Nanobody design against a Bacillales ArsR/SmtB family transcription factor

The target is an ArsR/SmtB family transcription factor from Bacillales.

Target sequence: MNENIAKIASLISDTSRATILVHLMDGRAHPATKLAHVAKIKPQTASFHLNKLYEAQIVEVEKHGRHRYYKLTNHELAESLEKLLYIAPCEPIRSFKQAKANKKIQY

Starting nanobody, numbered sequentially along the chain: QVQLVESVGGLVQPGDSLRLSCAASGPTFDYYSYAWFRQVPGKEREFVSHIGVYGTTVYADSVEGRFTISRDSAKRTVYLQMNTLAPEDTAAYYCAAARRIIEDGRVVLLISSWGQGTLVTVSS

Computed backbone of the complex, before any changes:
């Protein structure tokens, strides 16, 4: 049985997957291409991570035309992730304009 | 962009309570976290409190135990309940719509928009 806390922790310990999950915490569905850009990884690598999260039932996939959108659907996990984020030191406040200039994709 | 409008502040006496509200326009209220900041003239904006998308709260040490942040999705409004006010709490208070993100392995608070600010004066 693979329902232990170590498996859940391993799914969120990867830097790319953690970045993707945090971006999905706004509760909206996001296209895989934007998630790849947010995590600064290739589309194929992003698909690999998203499939791992989907198979673990952490995200759902929605098809909108020819594009796949991913959404965080486990509210208990989302709440737990938020608390973990609030434990981590938070960098100084950044303007939306500055953050947008630092990223290659739109939010 | 979400637009934010703070309630009118006020002039109060030490020990009084005051509740600020911040109304958010548009359908995206639930997608943001929200923060309160304050600024005394001639000083930098100072963090006061933050409430996450899922309700996690954080307070500056100077206000913890006295101030309470909350959010109401039905009213699309964020509140700051300020109890046991002291002259040191005199400032312009600003609400902000924000998100915590991970950027280059670090947690960053990204501010999407600011309210216009509202003055709270605590005088003896």
């Amino acid at each position: 049985m693979n329902e232990n806390i170590a498996k859940i922790a391993s799914l969120i310990s990867d830097t790319s997957r953690a970045t993707i999950l945090v971006h999905l915490m706004d509760g909206r569905a996001h296209p895989a291409t934007k998630l790849a850009h947010v995590a600064k990884i290739k589309p194929q690598t992003a698909s690999f991570h998203l499939n791992k999260l989907y198979e673990a039932q952490i995200v759902e996939v929605e098809k909108h035309g020819r594009h796949r959108y991913y959404k965080l659907t486990n509210h208990e996990l989302a709440e737990s992730l938020e608390k973990l984020l609030y434990i981590a030191p938070c960098e100084p406040i950044r303007s939306f304009k500055q953050a947008k200039a630092n990223k290659k994709i739109q939010y | 962009q979400v637009q934010l409008v703070e309630s009118v502040g006020g002039l109060v006496q030490p020990g009084d309570s005051l509740r600020l509200s911040c109304a958010a326009s548009g359908p995206t209220f639930d997608y943001y976290s929200y923060a309160w900041f304050r600024q005394v003239p001639g000083k930098e904006r100072e963090f006061v409190s933050h409430i996450g998308v899922y309700g996690t709260t954080v307070y500056a040490d100077s206000v913890e135990g006295r101030f309470t942040i909350s959010r109401d999705s039905a009213k699309r409004t964020v509140y700051l309940q300020m109890n046991t006010l002291a002259p040191e709490d005199t400032a312009a208070y600003y609400c902000a719509a924000a998100r915590r993100i991970i950027e280059d392995g670090r947690v960053v608070l990204l501010i999407s928009s600011w309210g216009q600010g509202t003055l709270v004066t605590v005088s003896s």

All structures and outcomes here come from computation, not from an assay.

Trial 1 brings four mutations to the binder's CDR3 loop: Arg99Lys, Arg100Gln, Ile102Leu and Arg106Ser. According to the prediction, they make the binder better at holding the target. Lys99 keeps the salt bridge to target Asp26 and the hydrogen bond to the His23 backbone. Gln100 hydrogen-bonds to target Tyr86, where arginine lay against it, and Leu102 trades target Leu85 for Thr19 while staying on Ala18 and Val22. Ser106 gives up a salt bridge to target Glu91, but the binder shifts and Glu103 finds one with target Lys97. No single mutation can take the credit, and all four carry forward.

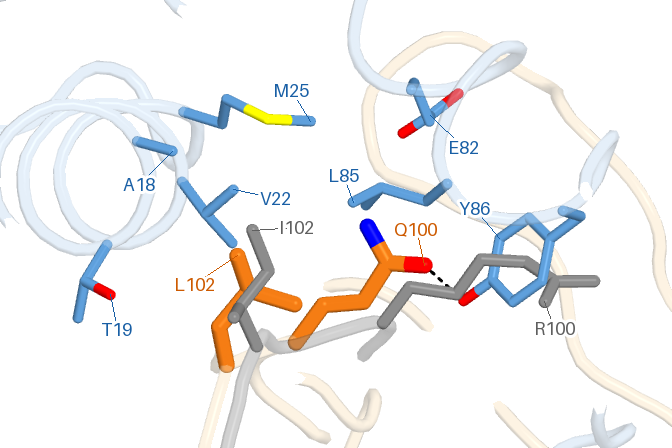
Ile102Leu and Arg100Gln near target Ala18, Thr19, Val22 and Tyr86, with old side chains gray, new ones orange and target residues blue. Here and below, any dashes link polar atoms that lie close in one sampled model; a bond that most other predictions lack is treated as absent in the text.

Trial 2 makes Val58Trp in CDR2. With it, the binder's predicted hold on the target stays about the same. Valine touches only target Tyr86, while the larger indole also reaches Leu85 and Cys90. However, the binder moves and its Gln100 loses the hydrogen bond to Tyr86, which may cancel the added packing. Val58 stays.

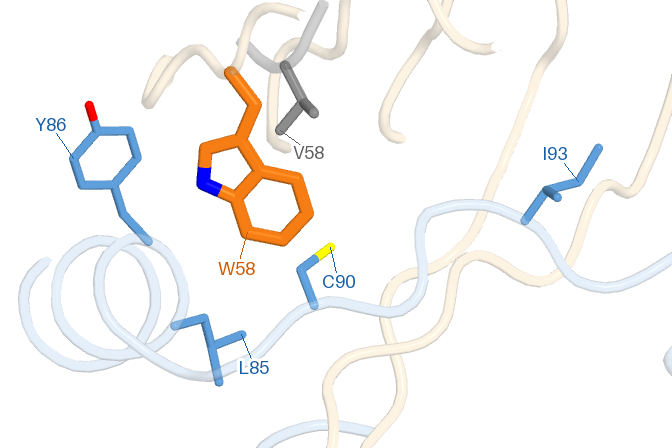
Val58Trp with target Leu85, Tyr86, Cys90 and Ile93.

Trial 3 is Thr56Asp, also in CDR2, and the short version is that binding is likely much worse. Threonine hydrogen-bonds to target Glu82 through both side chain and backbone, and rests against Lys83 and Tyr86. The variant cannot be placed reliably, so its contacts are unknown. Replacing a hydroxyl donor with a negative charge beside a glutamate plausibly turns attraction into repulsion. Thr56 is kept.

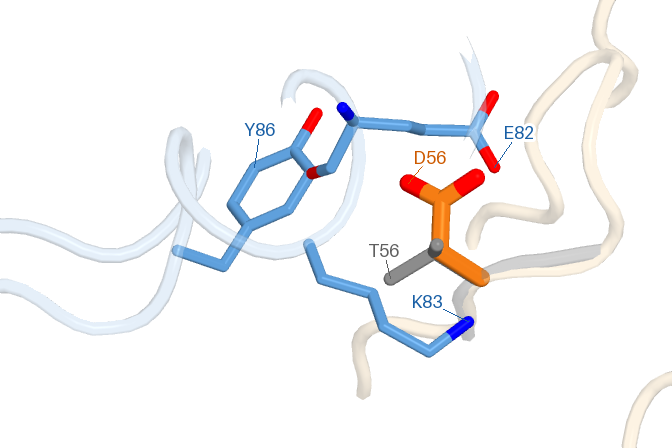
Thr56Asp, laid onto the earlier design's pose, with target Glu82, Lys83 and Tyr86.

Trial 4 makes Ile101Leu in CDR3, and predicted binding moves upward. Both side chains only graze target Val22 and His23, so direct contacts do not explain the gain. The neighboring binder residue Gln100 now packs against target Glu82, hinting that leucine lets the loop settle differently. Leu101 joins the best design so far.

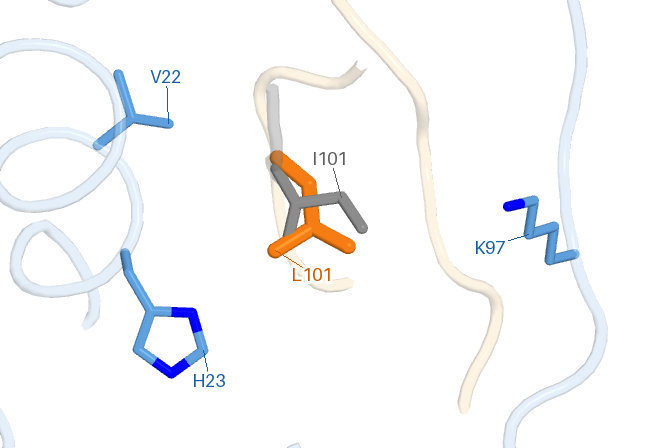
Ile101Leu with target Val22, His23 and Lys97.

Trial 5 combines Val58Lys, Gln100Phe, Leu102Ile and Ser106Arg. Next to the best design so far, this variant is predicted to bind worse. Lys58 still touches target Tyr86. Phe100 lies against target Leu85 and Tyr86 but cannot make glutamine's hydrogen bonds to Glu82 and Tyr86. Ile102 loses target Thr19 and Leu85, and Arg106 finds no lasting partner where serine hydrogen-bonded to target Arg94. The binder shifts, and the lost polar contacts may outweigh its new CDR2 bonds to Tyr86, though the four effects cannot be separated. None is kept.

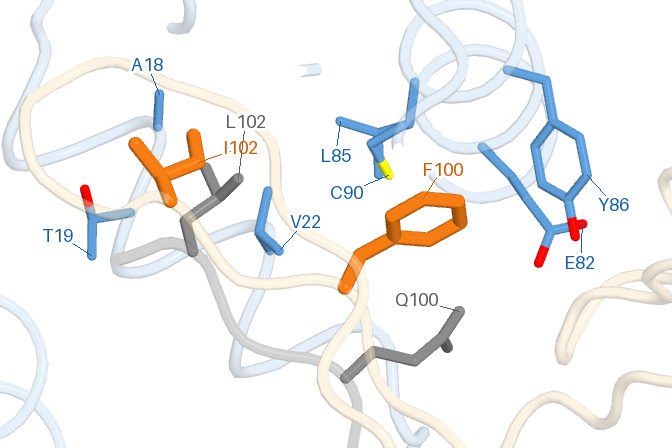
Gln100Phe and Leu102Ile with target Ala18, Thr19, Val22, Glu82, Leu85 and Tyr86.

Trial 6 makes Val58Tyr. According to the prediction, it improves the binder's hold. The ring keeps valine's contact with target Tyr86 and extends to Pro92 and Ile93, in the loop that follows that helix. Binder His50 gains a hydrogen bond to Tyr86, and binder Val107 gains a backbone bond to Pro92 and contact with Ile93. Tyrosine seems to tie helix and loop together without the displacement seen with tryptophan, so fit probably matters more than bulk. Tyr58 carries forward.

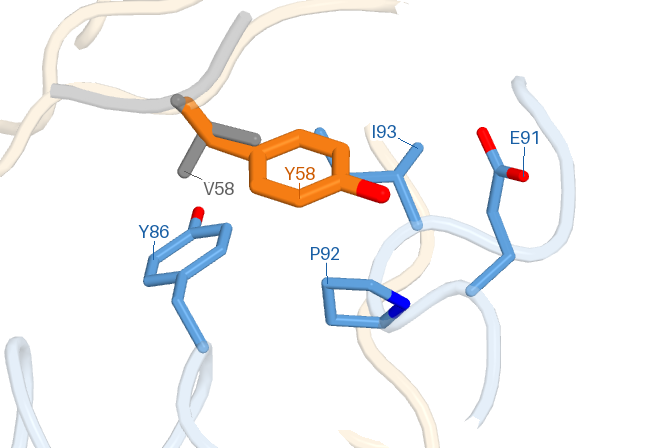
Val58Tyr with target Tyr86, Glu91, Pro92 and Ile93.

Trial 7 makes Leu110Lys in CDR3. With it, the binder's hold is expected to loosen greatly. Leucine sits against target Lys97 and Ala99, whereas lysine only brushes target Lys104. The binder moves, losing the salt bridge from its Glu103 to Lys97 and the backbone bond from its Val107 to target Pro92. A positive charge is probably a poor substitute for a hydrophobic group along this lysine-rich stretch. Leu110 stays.

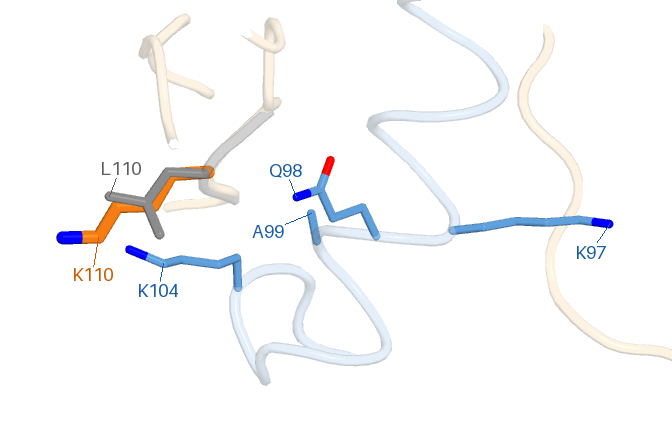
Leu110Lys with target Lys97, Gln98, Ala99 and Lys104.

Trial 8 is Ser112Arg, near the end of CDR3, and in short binding is likely worse. Serine lightly touches target Gln98 and Ala99, while arginine makes no consistent contact. Binder Val107 also loses its backbone bond to target Arg94. The positive charge nearby on the target may disfavor arginine, but the contacts offer little direct explanation. Ser112 is retained.

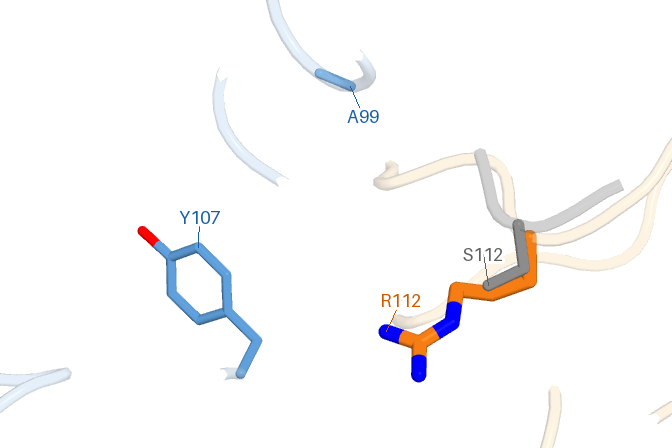
Ser112Arg with target Ala99 and Tyr107.

Trial 9 makes Gln100Phe on its own, and predicted binding moves sharply downward. Phenylalanine packs against target Leu85, Tyr86 and Ile93 at the cost of the hydrogen bonds to Glu82 and Tyr86. As the binder shifts, its Lys99 leaves target His23 and its Tyr58 leaves target Pro92. The position appears to need a polar amide more than extra hydrophobic surface, which may also account for part of the loss in trial 5. Gln100 remains.

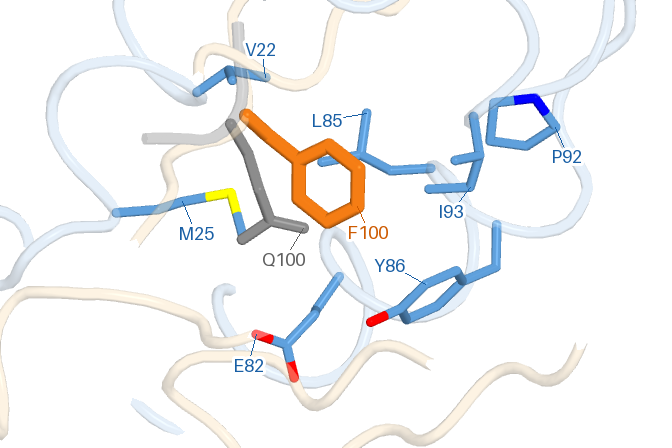
Gln100Phe with target Glu82, Leu85, Tyr86, Pro92 and Ile93.

Trial 10 makes Glu103Pro in CDR3. Against the best design so far, the variant is predicted to bind far worse. Glutamate forms a salt bridge with target Lys97, and the proline variant has no trustworthy pose to compare. Proline removes the charge and the backbone NH and also restricts the loop's shape, so any of these could be responsible. The mutation is dropped.

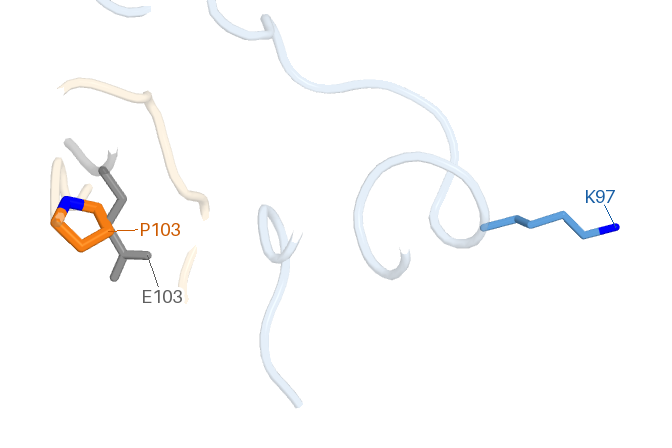
Glu103Pro with target Lys97.

Trial 11 makes Ile111Phe in CDR3. According to the prediction, the binder becomes much worse at holding the target. Isoleucine packs against target Phe96 while its backbone hydrogen-bonds to Lys97, Gln98 and Ala99. Phenylalanine loses all of this and touches target Ile105 instead, and in the shifted complex binder Lys99 sits near the like-charged target Arg28. The ring is probably too large to let the two backbones pair here. Ile111 stays.

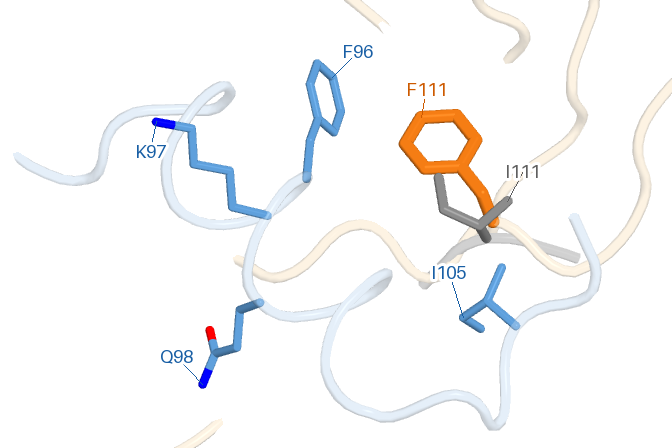
Ile111Phe with target Phe96, Lys97, Gln98 and Ile105.

Trial 12 combines Tyr54Phe and Tyr58Arg in CDR2 with Leu109Phe and Leu110Phe in CDR3. With these present, the modelled hold loosens greatly. Phe54 keeps its packing but lacks the hydroxyl that bonds to the backbone of target Met25. Arg58 bonds to the backbone of target Tyr86 but gives up Pro92 and Ile93. Phe109 gains packing yet loses the backbone bonds to target Ser95 and Lys97, and Phe110 trades target Lys97 for Ile105. The binder shifts, and the blame cannot be assigned to one mutation. All four are discarded.

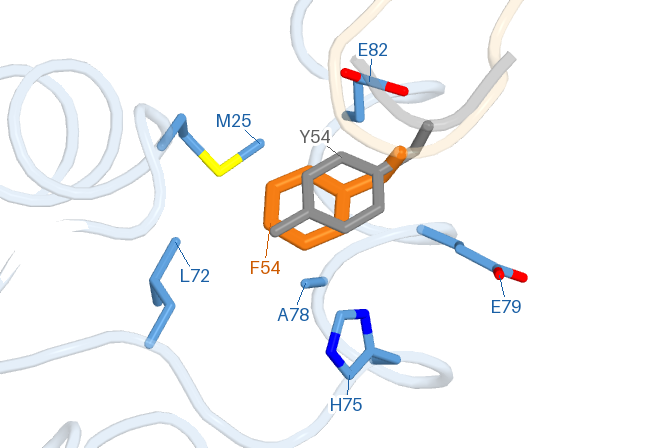
Tyr54Phe with target Met25, His75, Ala78, Glu79 and Glu82.

Trial 13 is Tyr54Trp, and the short version is that binding is likely far worse. Tryptophan keeps the hydrogen bonds to the Met25 backbone and Glu82 of the target, but packs against His75 in place of Met25. Binder Lys99 loses target His23 and comes close to target Arg28, and binder Gln100 no longer packs against Glu82. The larger ring appears to disturb CDR3's contacts even while preserving most of its own. Tyr54 is kept.

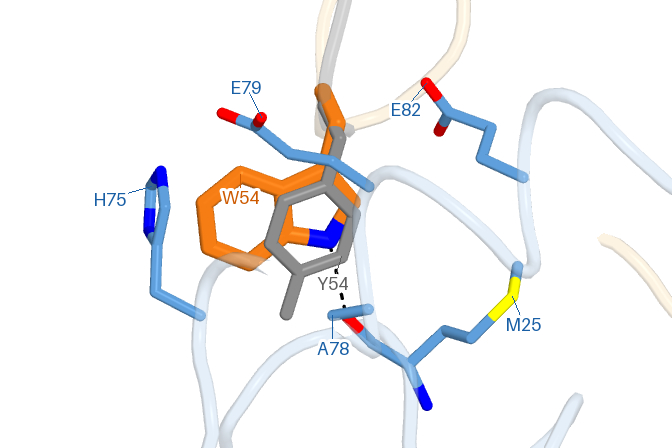
Tyr54Trp with target Met25, His75, Ala78, Glu79 and Glu82.

Trial 14 makes Gly52Ala in CDR2, and predicted binding turns steeply downward. Glycine hardly meets target Glu82, while the new methyl group presses against Glu82 and Tyr86. Binder Gln100 loses its hydrogen bond and packing with Glu82, and binder Thr56 loses contact with target Lys83. Even a methyl seems to crowd this polar network. Gly52 remains.

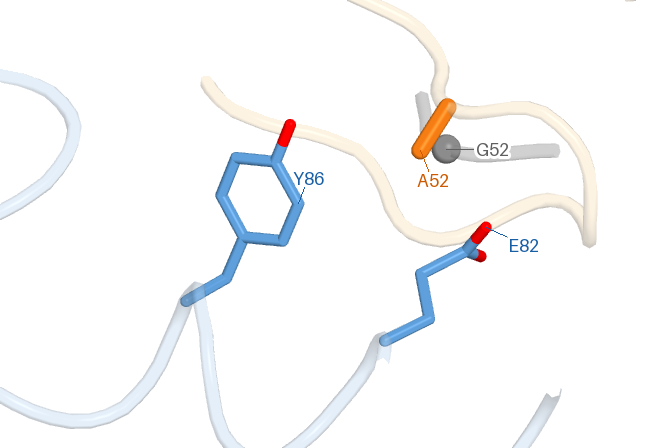
Gly52Ala with target Glu82 and Tyr86.

Trial 15 makes Leu110Ala. Next to the best design so far, the variant is expected to bind worse. Alanine does not keep leucine's contacts with target Lys97 and Ala99, and binder Phe37, His50 and Tyr58 lose their packing on target Phe96, Ile93 and Pro92, respectively. The drop is smaller than with lysine, suggesting that removing hydrophobic contact has a cost and adding positive charge raises it. Leu110 stays.

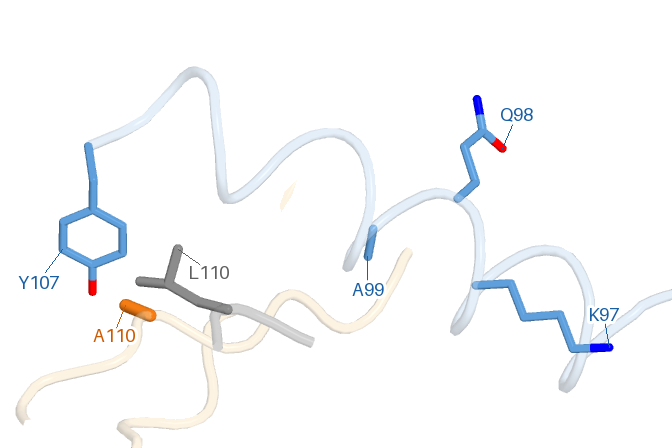
Leu110Ala with target Lys97, Gln98, Ala99 and Tyr107.

Trial 16 makes Gly55Tyr in CDR2. According to the prediction, it leaves the binder worse at holding the target. The backbone bond to target Glu82 survives and the ring adds no contact, so the contacts do not explain the loss. Glycine may allow a turn geometry that tyrosine adopts less easily. Gly55 is retained.

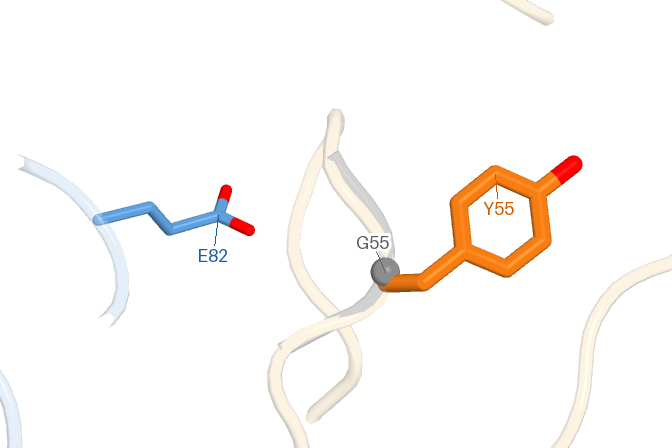
Gly55Tyr with target Glu82.

Trial 17 combines Val53Ile, Tyr58Ser, Leu102Ile and Leu109Phe. With them, the binder's predicted hold loosens greatly. Ile53 adds contact with target Asp26, and Phe109 keeps its backbone bonds while trading target Ile93 for Tyr86, Ser95 and Phe96. Ser58 loses all of tyrosine's packing, and Ile102 loses target Ala18. The binder moves, breaking the bonds from its His50 to target Tyr86 and from its Lys99 to target His23. Losing Tyr58 plausibly contributes, given trial 6, but is not isolated here. None carries forward.

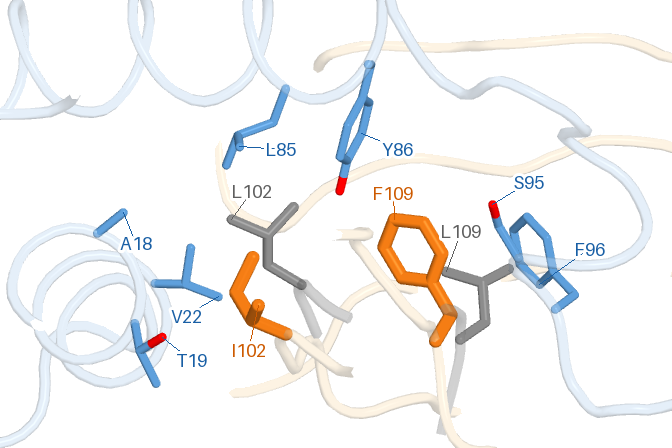
Leu109Phe and Leu102Ile with target Ala18, Thr19, Val22, Tyr86, Ser95 and Phe96.

The best design overall comes from trial 6 and carries Val58Tyr, Arg99Lys, Arg100Gln, Ile101Leu, Ile102Leu and Arg106Ser. It is predicted to bind far better than the starting nanobody, and its interface is modelled with confidence.

Final sequence: QVQLVESVGGLVQPGDSLRLSCAASGPTFDYYSYAWFRQVPGKEREFVSHIGVYGTTYYADSVEGRFTISRDSAKRTVYLQMNTLAPEDTAAYYCAAAKQLLEDGSVVLLISSWGQGTLVTVSS

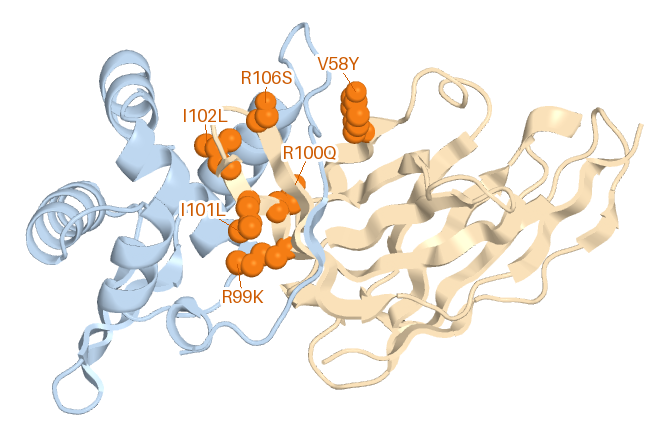
The final complex, with the target pale blue, the binder pale orange and side chains that differ from the start as orange spheres.

On the target's helices, the predictions favor a close-fitting set of hydrogen bonds around Glu82 and Tyr86. The binder supplies these through its CDR2 backbone, His50, the hydroxyl of Thr56 and the amide of Gln100, with glycine preferred at 52 and 55. Tyrosine suits binder position 54, against target Met25, Ala78 and Glu79, and position 58, where it spans target Tyr86, Pro92 and Ile93. Binder Lys99 at target His23 and Asp26, and binder Leu102 at target Ala18, Thr19 and Val22, complete this face, although neither is tested alone.

Along the target's stretch from Pro92 to Ala99, the predictions favor backbone pairing with binder Val107, Leu109 and Ile111, supported by aliphatic side chains such as Leu110 and Ile111 and by an acidic residue at 103 facing target Lys97. They disfavor a negative charge at binder position 56, positive charges at 110 and 112, proline at 103, shrinking Leu110, and larger rings at 54, 100 and 111. Added packing tends to help in these models only when the existing hydrogen bonds survive.